The target was the HTH HARE-type domain-containing protein from Dehalococcoides mccartyi, possibly a single domain of it. The site spanned helices, strands and loops, mixing basic side chains with aromatic and small ones. All structures and outcomes here were computed, and none was tested by experiment.

Target sequence: MERKTIKRLRAAISSGKLTQEFTAAQVNKVLGVDWAGTFLPKHRVGNPGNNTELFIRIRAGLYRLNN

Starting design, a 94-residue minibinder: SPEFVEAIVDAILAKVPEAQRAAARARITRKLERFLARRGKRDDDDEEELTLASLIRDVTLFFEGEASGIIYEITGQDIANYAEFAAAVREIVQ

A model of the two together, with the target as the first chain:
């Protein structure tokens, strides 16, 4: 089962409101939230906390969905 | 506190050449201040935790998710010294 947040990000990408590669600021804006700055690195592939791997870090501050 | 913010920003910029630190400092300070003011808010599925350990973790995540991107934009450096940074934060909060 996919998280509500991930469904919203997929929809935003599909509609052109968010690029396939995105920053925390862009995610915050699209979702109307203020927590993407920690959410993206918390859930990146290879995160040290063994959290669900939802994102791939492309470079400092830039992420994509882990499809 | 302003002293804590300054110490954290100094640690964030530790690997940035001195000549480029000024360009990043104000922007990172503002972002850190906003982050600390809103700290502990839930993400998608997680409950808020406000402990010393979670402070260190959250500031390290701020570095990885926010500050490192700003450093990359200004300097082209992809700084990834997260464990070293977390240790520095531990020293600051003690």
């Amino acid at each position: 089962m996919e998280r509500k947040t991930i469904k919203r990000l997929r929809a935003a990408i599909s509609s052109g409101k968010l690029t396939q590669e995105f920053t925390a600021a862009q995610v915050n804006k699209v979702l109307g939230v203020d927590w993407a700055g920690t959410f993206l690195p918390k859930h990146r592939v290879g995160n040290p906390g063994n959290n669900t791997e939802l994102f791939i870090r492309i470079r400092a501050g830039l992420y994509r969905l882990n499809n | 506190s302003p002293e804590f913010v300054e110490a954290i920003v100094d640690a964030i910029l530790a690997k940035v050449p001195e000549a480029q630190r000024a360009a990043a400092r104000a922007r990172i300070t503002r972002k850190l201040e906003r982050f600390l003011a809103r700290r502990g808010k839930r993400d998608d599925d997680d409950e808020e935790e406000l402990t010393l350990a979670s402070l260190i973790r959250d500031v390290t995540l701020f570095f990885e998710g926010e500050a490192s991107g700003i450093i990359y934009e200004i300097t082209g450096q992809d700084i990834a010294n997260y464990a070293e940074f977390a240790a520095a934060v531990r020293e600051i909060v003690q």

The starting binder met the target through its second and third helices, the loop between them and a later loop. Every substitution was made in the binder, on the working design, meaning the best one so far.

With proline in place of Gly40 and threonine in place of Ser68, the binder was predicted to outbind the starting design. Loop residue Gly40 had made no steady contact, whereas proline packed against target Asp34 and Trp35, and binder Arg42 settled onto target Trp35 and Phe39. Position 68 still only grazed the target. Proline may have stiffened the loop usefully, though the substitutions were not separated. Both were kept.

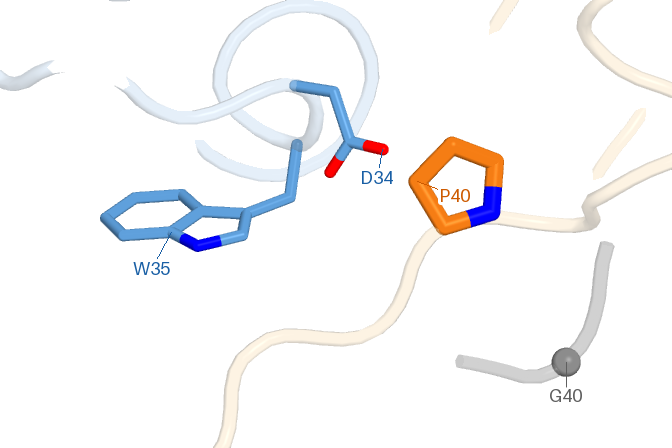
Proline in place of Gly40 near target Asp34 and Trp35, old binder overlaid on the new pose, with the old side chain gray, the new one orange and target residues blue. Dashes in these pictures mark polar contacts in a single prediction; the discussion ignores those that don't recur across predictions.

When valine went in place of Asp46 and arginine in place of Glu66, predicted binding went down. Position 46 had no steady contact either way, and position 66 stayed against target Gly37, but binder Pro40 lost its packing. Removing two acids may have suited this basic target poorly. Neither substitution was kept.

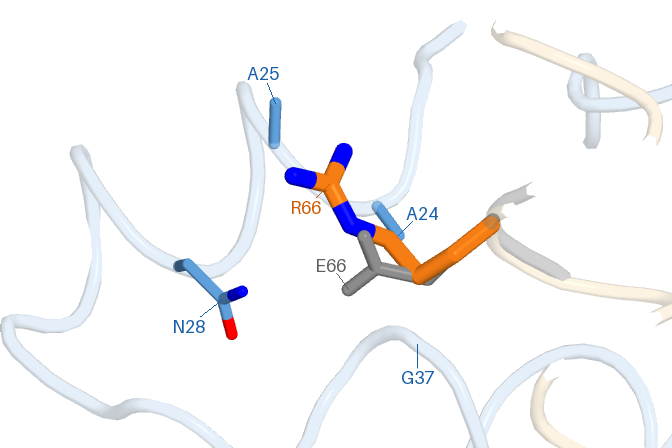
Arginine in place of Glu66, with target Ala24, Ala25, Asn28 and Gly37.

The binder with glutamine in place of Tyr72 was a far weaker predicted hit than the working design. The tyrosine, in the third helix, had rested against target Arg59, and the variant could not be placed reliably. An aromatic ring offers arginine a broad face that glutamine presumably could not supply. Tyrosine stayed.

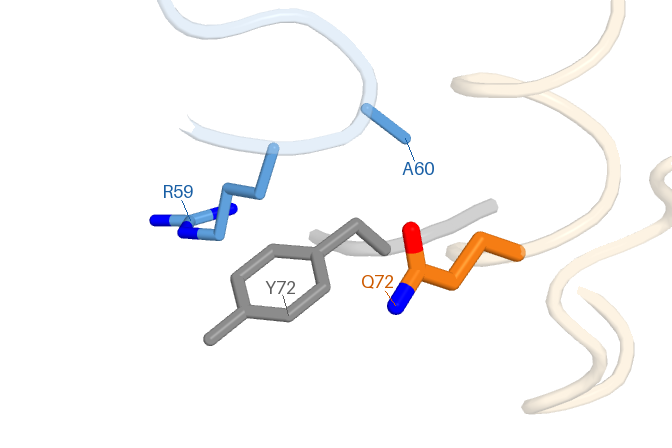
Glutamine in place of Tyr72, with target Arg59 and Ala60.

With serine in place of Arg42, the modelled grip was tighter than before. Serine lay against target Trp35 and Phe39 as arginine had, and binder Asp44 gained a hydrogen bond to target Thr5. A small, neutral residue may have let the loop sit better on a basic surface. This became the working design.

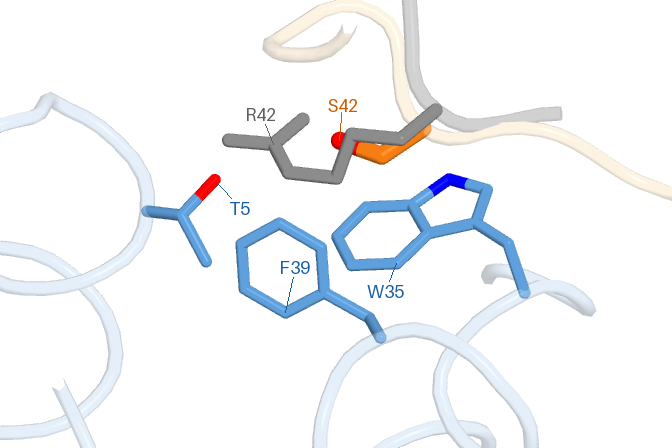
Serine in place of Arg42, with target Thr5, Trp35 and Phe39.

With serine in place of Gly65, the binder was expected to underperform the working design badly. This third-helix glycine had lightly brushed target Ala24, Gly37, Pro41, Gly61 and Tyr63. Serine packed on target Gly37, Pro41 and Tyr63 and hydrogen-bonded to the Gly37 backbone. Despite those additions, even a small side chain probably crowded the close approach of the helix. Glycine was retained.

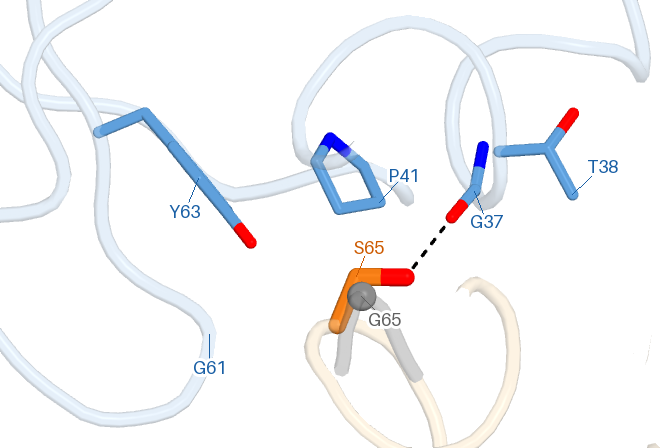
Serine in place of Gly65, with target Gly37, Thr38, Pro41, Gly61 and Tyr63.

Putting threonine in place of Asp44 and tyrosine in place of Asp78 sent predicted binding sharply down. These loop aspartates had hydrogen-bonded to target Thr5 and the target Ala60 backbone, respectively. No dependable complex emerged without them, and the variant was dropped with the blame unassigned.

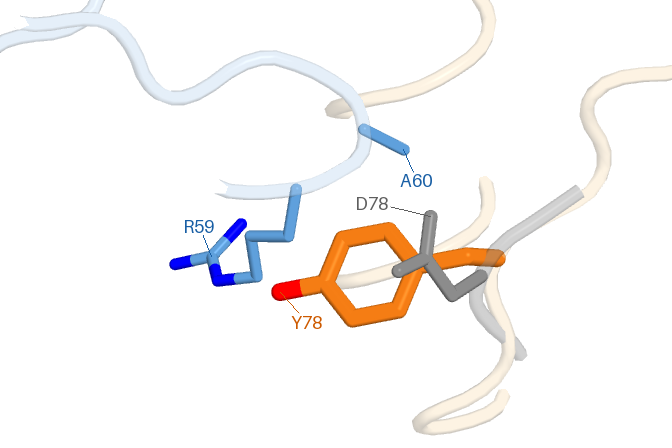
Tyrosine in place of Asp78, overlaid on the earlier pose, with target Arg59 and Ala60.

The variant with tryptophan in place of Pro40 was a much weaker computed hit. Tryptophan did not take over proline's packing on target Asp34 and Trp35. Binder Ser42 also lost its contacts, and binder Asp45 its salt bridge to target Lys42. The spreading losses suggested that proline shaped the whole loop, and it stayed.

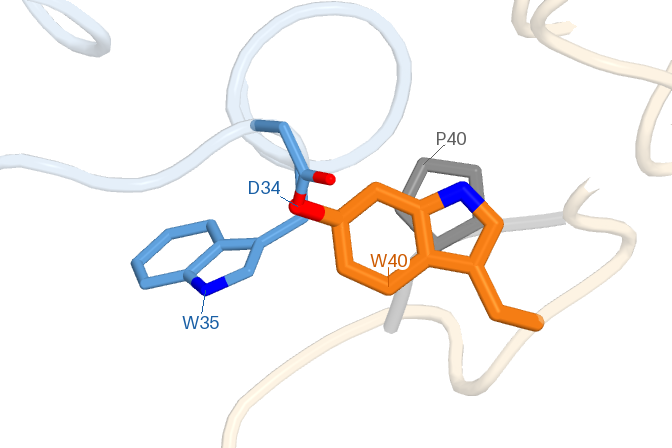
Tryptophan in place of Pro40, with target Asp34 and Trp35.

With tyrosine in place of Phe62, the predicted grip was looser. Both rings, on the third helix, only skimmed target Thr38, so the contacts did not explain the cost of the added hydroxyl. Phenylalanine was retained.

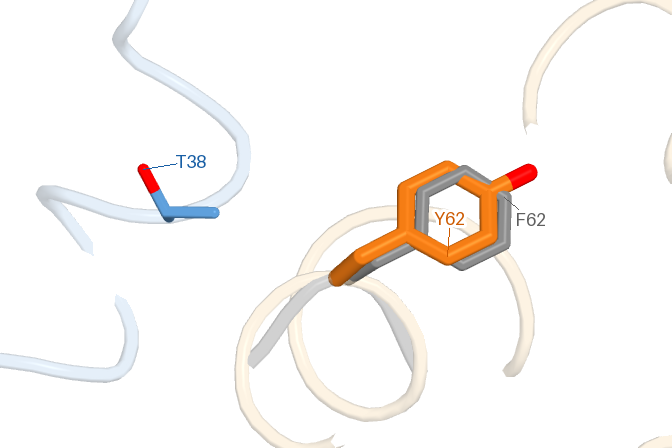
Tyrosine in place of Phe62, with target Thr38.

With histidine in place of Phe35 and methionine in place of Leu61, the binder was predicted to roughly match the working design. Histidine loosened the second helix's contact with target Thr38. Methionine preserved leucine's packing on target Thr38, Pro41 and Lys42 and also reached Pro48. A loss and a gain may have cancelled, and the pair was not adopted.

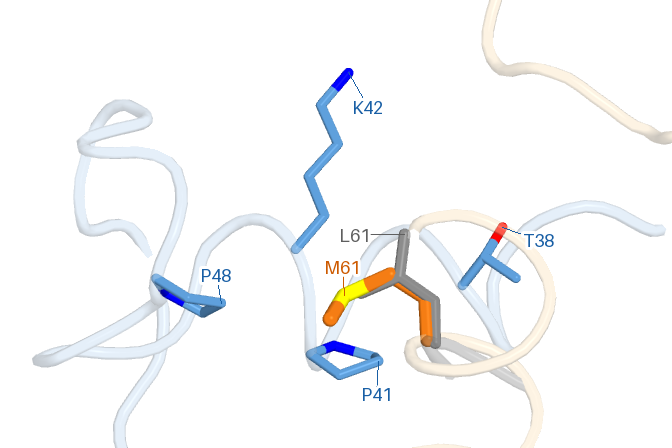
Methionine in place of Leu61, with target Thr38, Pro41, Lys42 and Pro48.

When tyrosine went in place of Leu61 and serine in place of Tyr72, computed binding fell. The new tyrosine kept leucine's contacts, reached target Pro48 and hydrogen-bonded to target Asn51. Serine, however, gave up the packing on target Arg59, and binder Lys41 came close to the like-charged target Lys42. Losing the ring at 72 plausibly contributed again, although a pose survived this time. The variant was set aside.

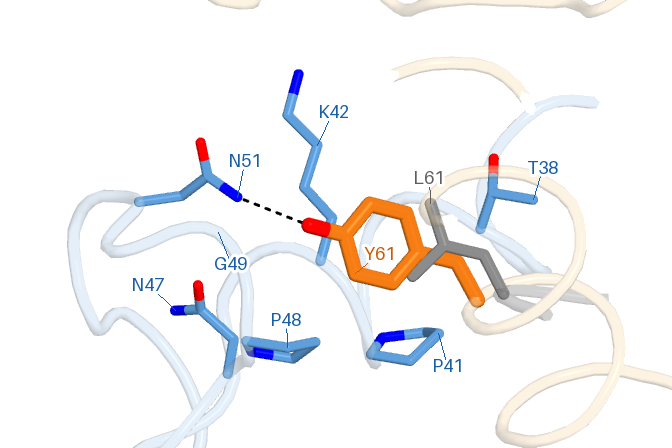
Tyrosine in place of Leu61, with target residues including Thr38, Pro41, Lys42, Pro48 and Asn51.

The binder with leucine in place of Asp44 and lysine in place of Glu66 was a far weaker predicted hit. Leucine's side chain could not reproduce the hydrogen bond to target Thr5, and lysine reversed a charge beside target Gly37. Either might explain why no reliable pose was found. Both were discarded.

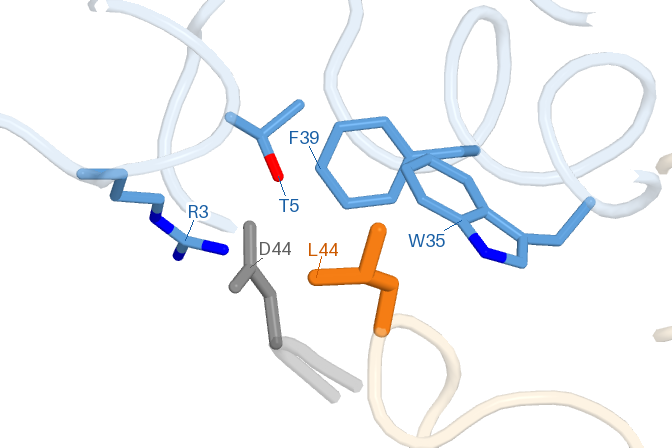
Leucine in place of Asp44, overlaid on the earlier pose, with target Arg3, Thr5, Trp35 and Phe39.

With leucine in place of Lys41 and glutamine in place of Leu61, the modelled grip was much looser. Position 41 made only glancing contact with target Trp35 in either form. Glutamine still met target Thr38 and Lys42 but lost Pro41, hinting that this patch preferred a more hydrophobic partner, though position 41 could have contributed. Neither was kept.

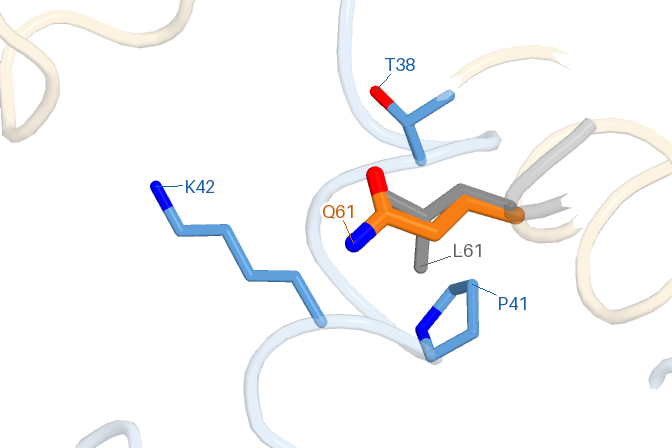
Glutamine in place of Leu61, with target Thr38, Pro41 and Lys42.

With tyrosine in place of Gly69, the binder was expected to perform about as well as the working design. Glycine, in the third helix, had hardly reached target Ala60 and Gly61, while tyrosine packed on both and on target Thr23. There was evidently room here, but filling it brought no clear benefit, and the substitution was not carried forward.

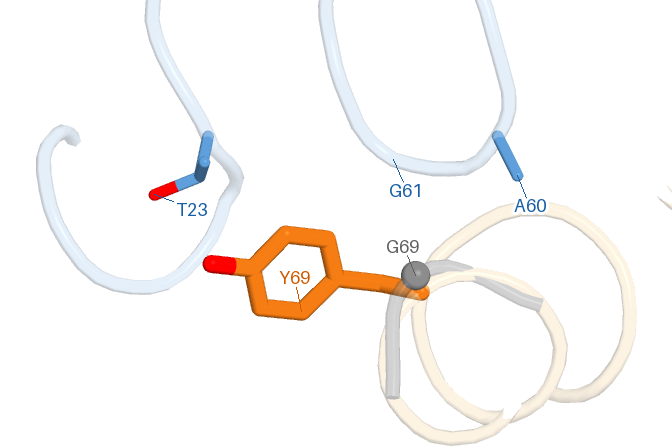
Tyrosine in place of Gly69, with target Thr23, Ala60 and Gly61.

Introducing tyrosine in place of Arg38 and serine in place of Asp45 lowered predicted binding steeply. Binder Arg38 had formed a salt bridge with target Asp34. Binder Asp45 had formed another with target Lys42, packed on Phe39 and hydrogen-bonded to His43. Neither newcomer held a steady contact, so two charge pairs vanished together, and the variant was dropped.

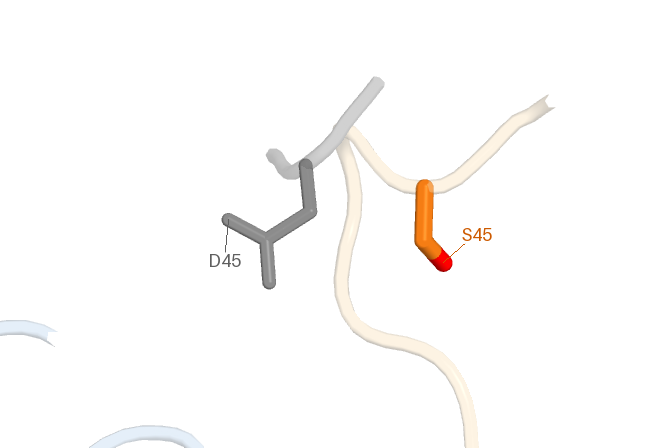
Serine in place of Asp45, old binder overlaid on the new pose, with no target residue near enough to draw.

The variant with histidine in place of Asp45 was a far weaker computed hit. Histidine retained none of aspartate's contacts, and binder Pro40, Ser42 and Asp44 each lost one too. This lone substitution suggested that the carboxylate anchored the loop against target Lys42 and His43. Aspartate stayed.

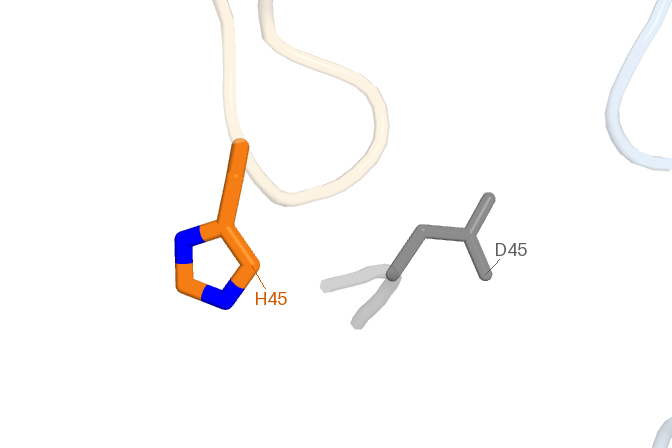
Histidine in place of Asp45, old binder overlaid on the new pose, with no target residue near enough to draw.

With alanine in place of Pro40, the predicted grip was far looser. The packing on target Asp34 and Trp35 disappeared, along with contacts from binder Ser42 and Asp44. Since small and large replacements both fared poorly, proline's ring and constrained backbone probably mattered more than size. It was retained.

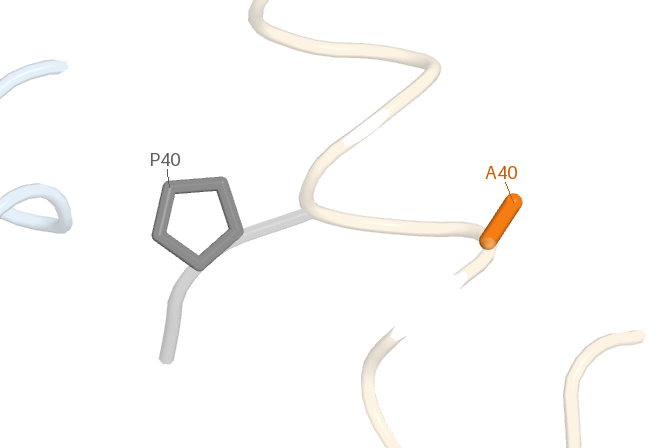
Alanine in place of Pro40, old binder overlaid on the new pose, with no target residue near enough to draw.

With asparagine in place of Asp43 and glutamate in place of Asp78, the binder was predicted to fall well short of the working design. Glutamate preserved the hydrogen bond to the target Ala60 backbone, and asparagine just brushed target Lys42. Yet binder Ser42 lost its packing and binder Asp45 its salt bridge. Asp43 may have supported the loop without steady contact of its own, but it was not tested alone. Neither substitution was kept.

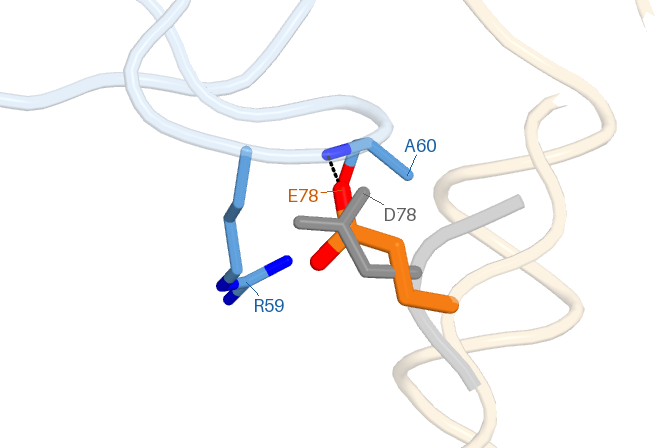
Glutamate in place of Asp78, with target Arg59 and Ala60.

When glutamate went in place of Asp44 and glutamine in place of Gly69, predicted binding went up. Glutamate kept the hydrogen bond to target Thr5, packed against it and reached the backbone of target Lys4 and Thr5. Glutamine packed on target Thr23 and hydrogen-bonded to target Arg59, a bond tyrosine had not made. Longer polar side chains seemed to suit both spots, though their shares were unresolved. This became the working design.

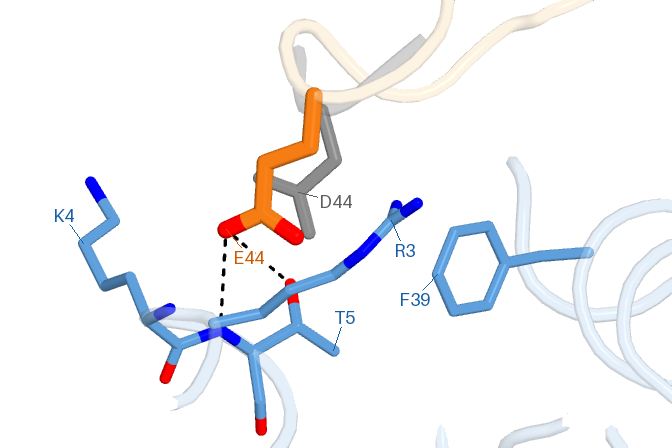
Glutamate in place of Asp44, with target Arg3, Lys4, Thr5 and Phe39.

The binder with proline in place of Asp45 and histidine in place of Tyr82 was a much weaker predicted hit. Proline forfeited the salt bridges to target Arg3 and Lys42 and the hydrogen bond to His43, and binder Pro40 came away. In the fourth helix, histidine traded tyrosine's contact with target Arg57 for one with Pro48. The loop's losses echoed the earlier Asp45 replacements, and the variant was discarded.

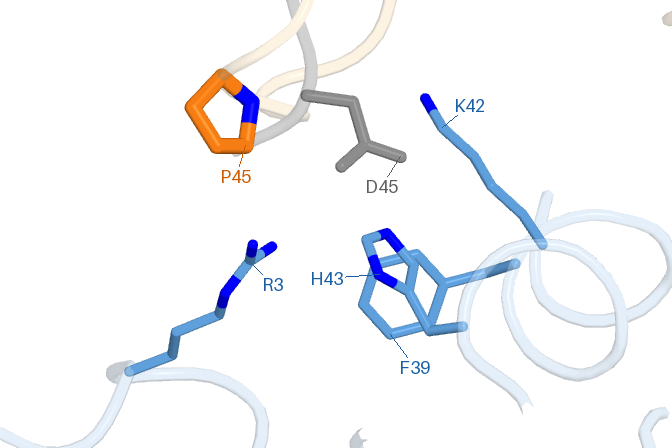
Proline in place of Asp45, with target Arg3, Phe39, Lys42 and His43.

The best design overall therefore carried Pro40, Ser42, Glu44, Thr68 and Gln69. It was predicted to bind far better than the start, with a confidently modelled interface.

Final design: SPEFVEAIVDAILAKVPEAQRAAARARITRKLERFLARRPKSDEDDEEELTLASLIRDVTLFFEGEATQIIYEITGQDIANYAEFAAAVREIVQ

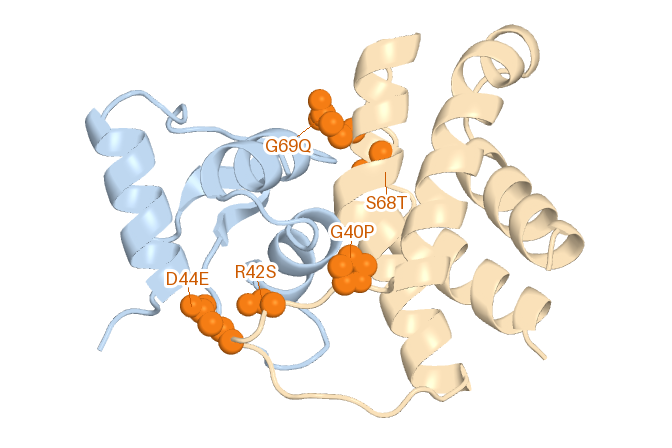
The final complex, with the target pale blue, the binder pale orange and side chains that differ from the start as orange spheres.

The predictions favored a well-shaped, acidic binder loop: proline at 40 against target Asp34 and Trp35, serine at 42 against Trp35 and Phe39, glutamate at 44 toward Lys4 and Thr5, and aspartate at 45 toward Arg3, Lys42 and His43. On the binder's third helix, they favored a hydrophobic residue at 61 over target Thr38, Pro41 and Lys42, glycine at 65, and glutamine at 69 and tyrosine at 72 beside target Arg59. Binder Arg38 paired with target Asp34, binder Glu64 with target Arg44 and Arg57, and binder Asp78 with the target Ala60 backbone, though none was tested alone.

The predictions argued against replacing binder Pro40, Asp45 or Tyr72, adding a side chain at 65, or adding a hydroxyl at 62. Paired substitutions also cautioned against removing acids or introducing positive charge at 66. Extra contacts alone did not ensure better predicted binding.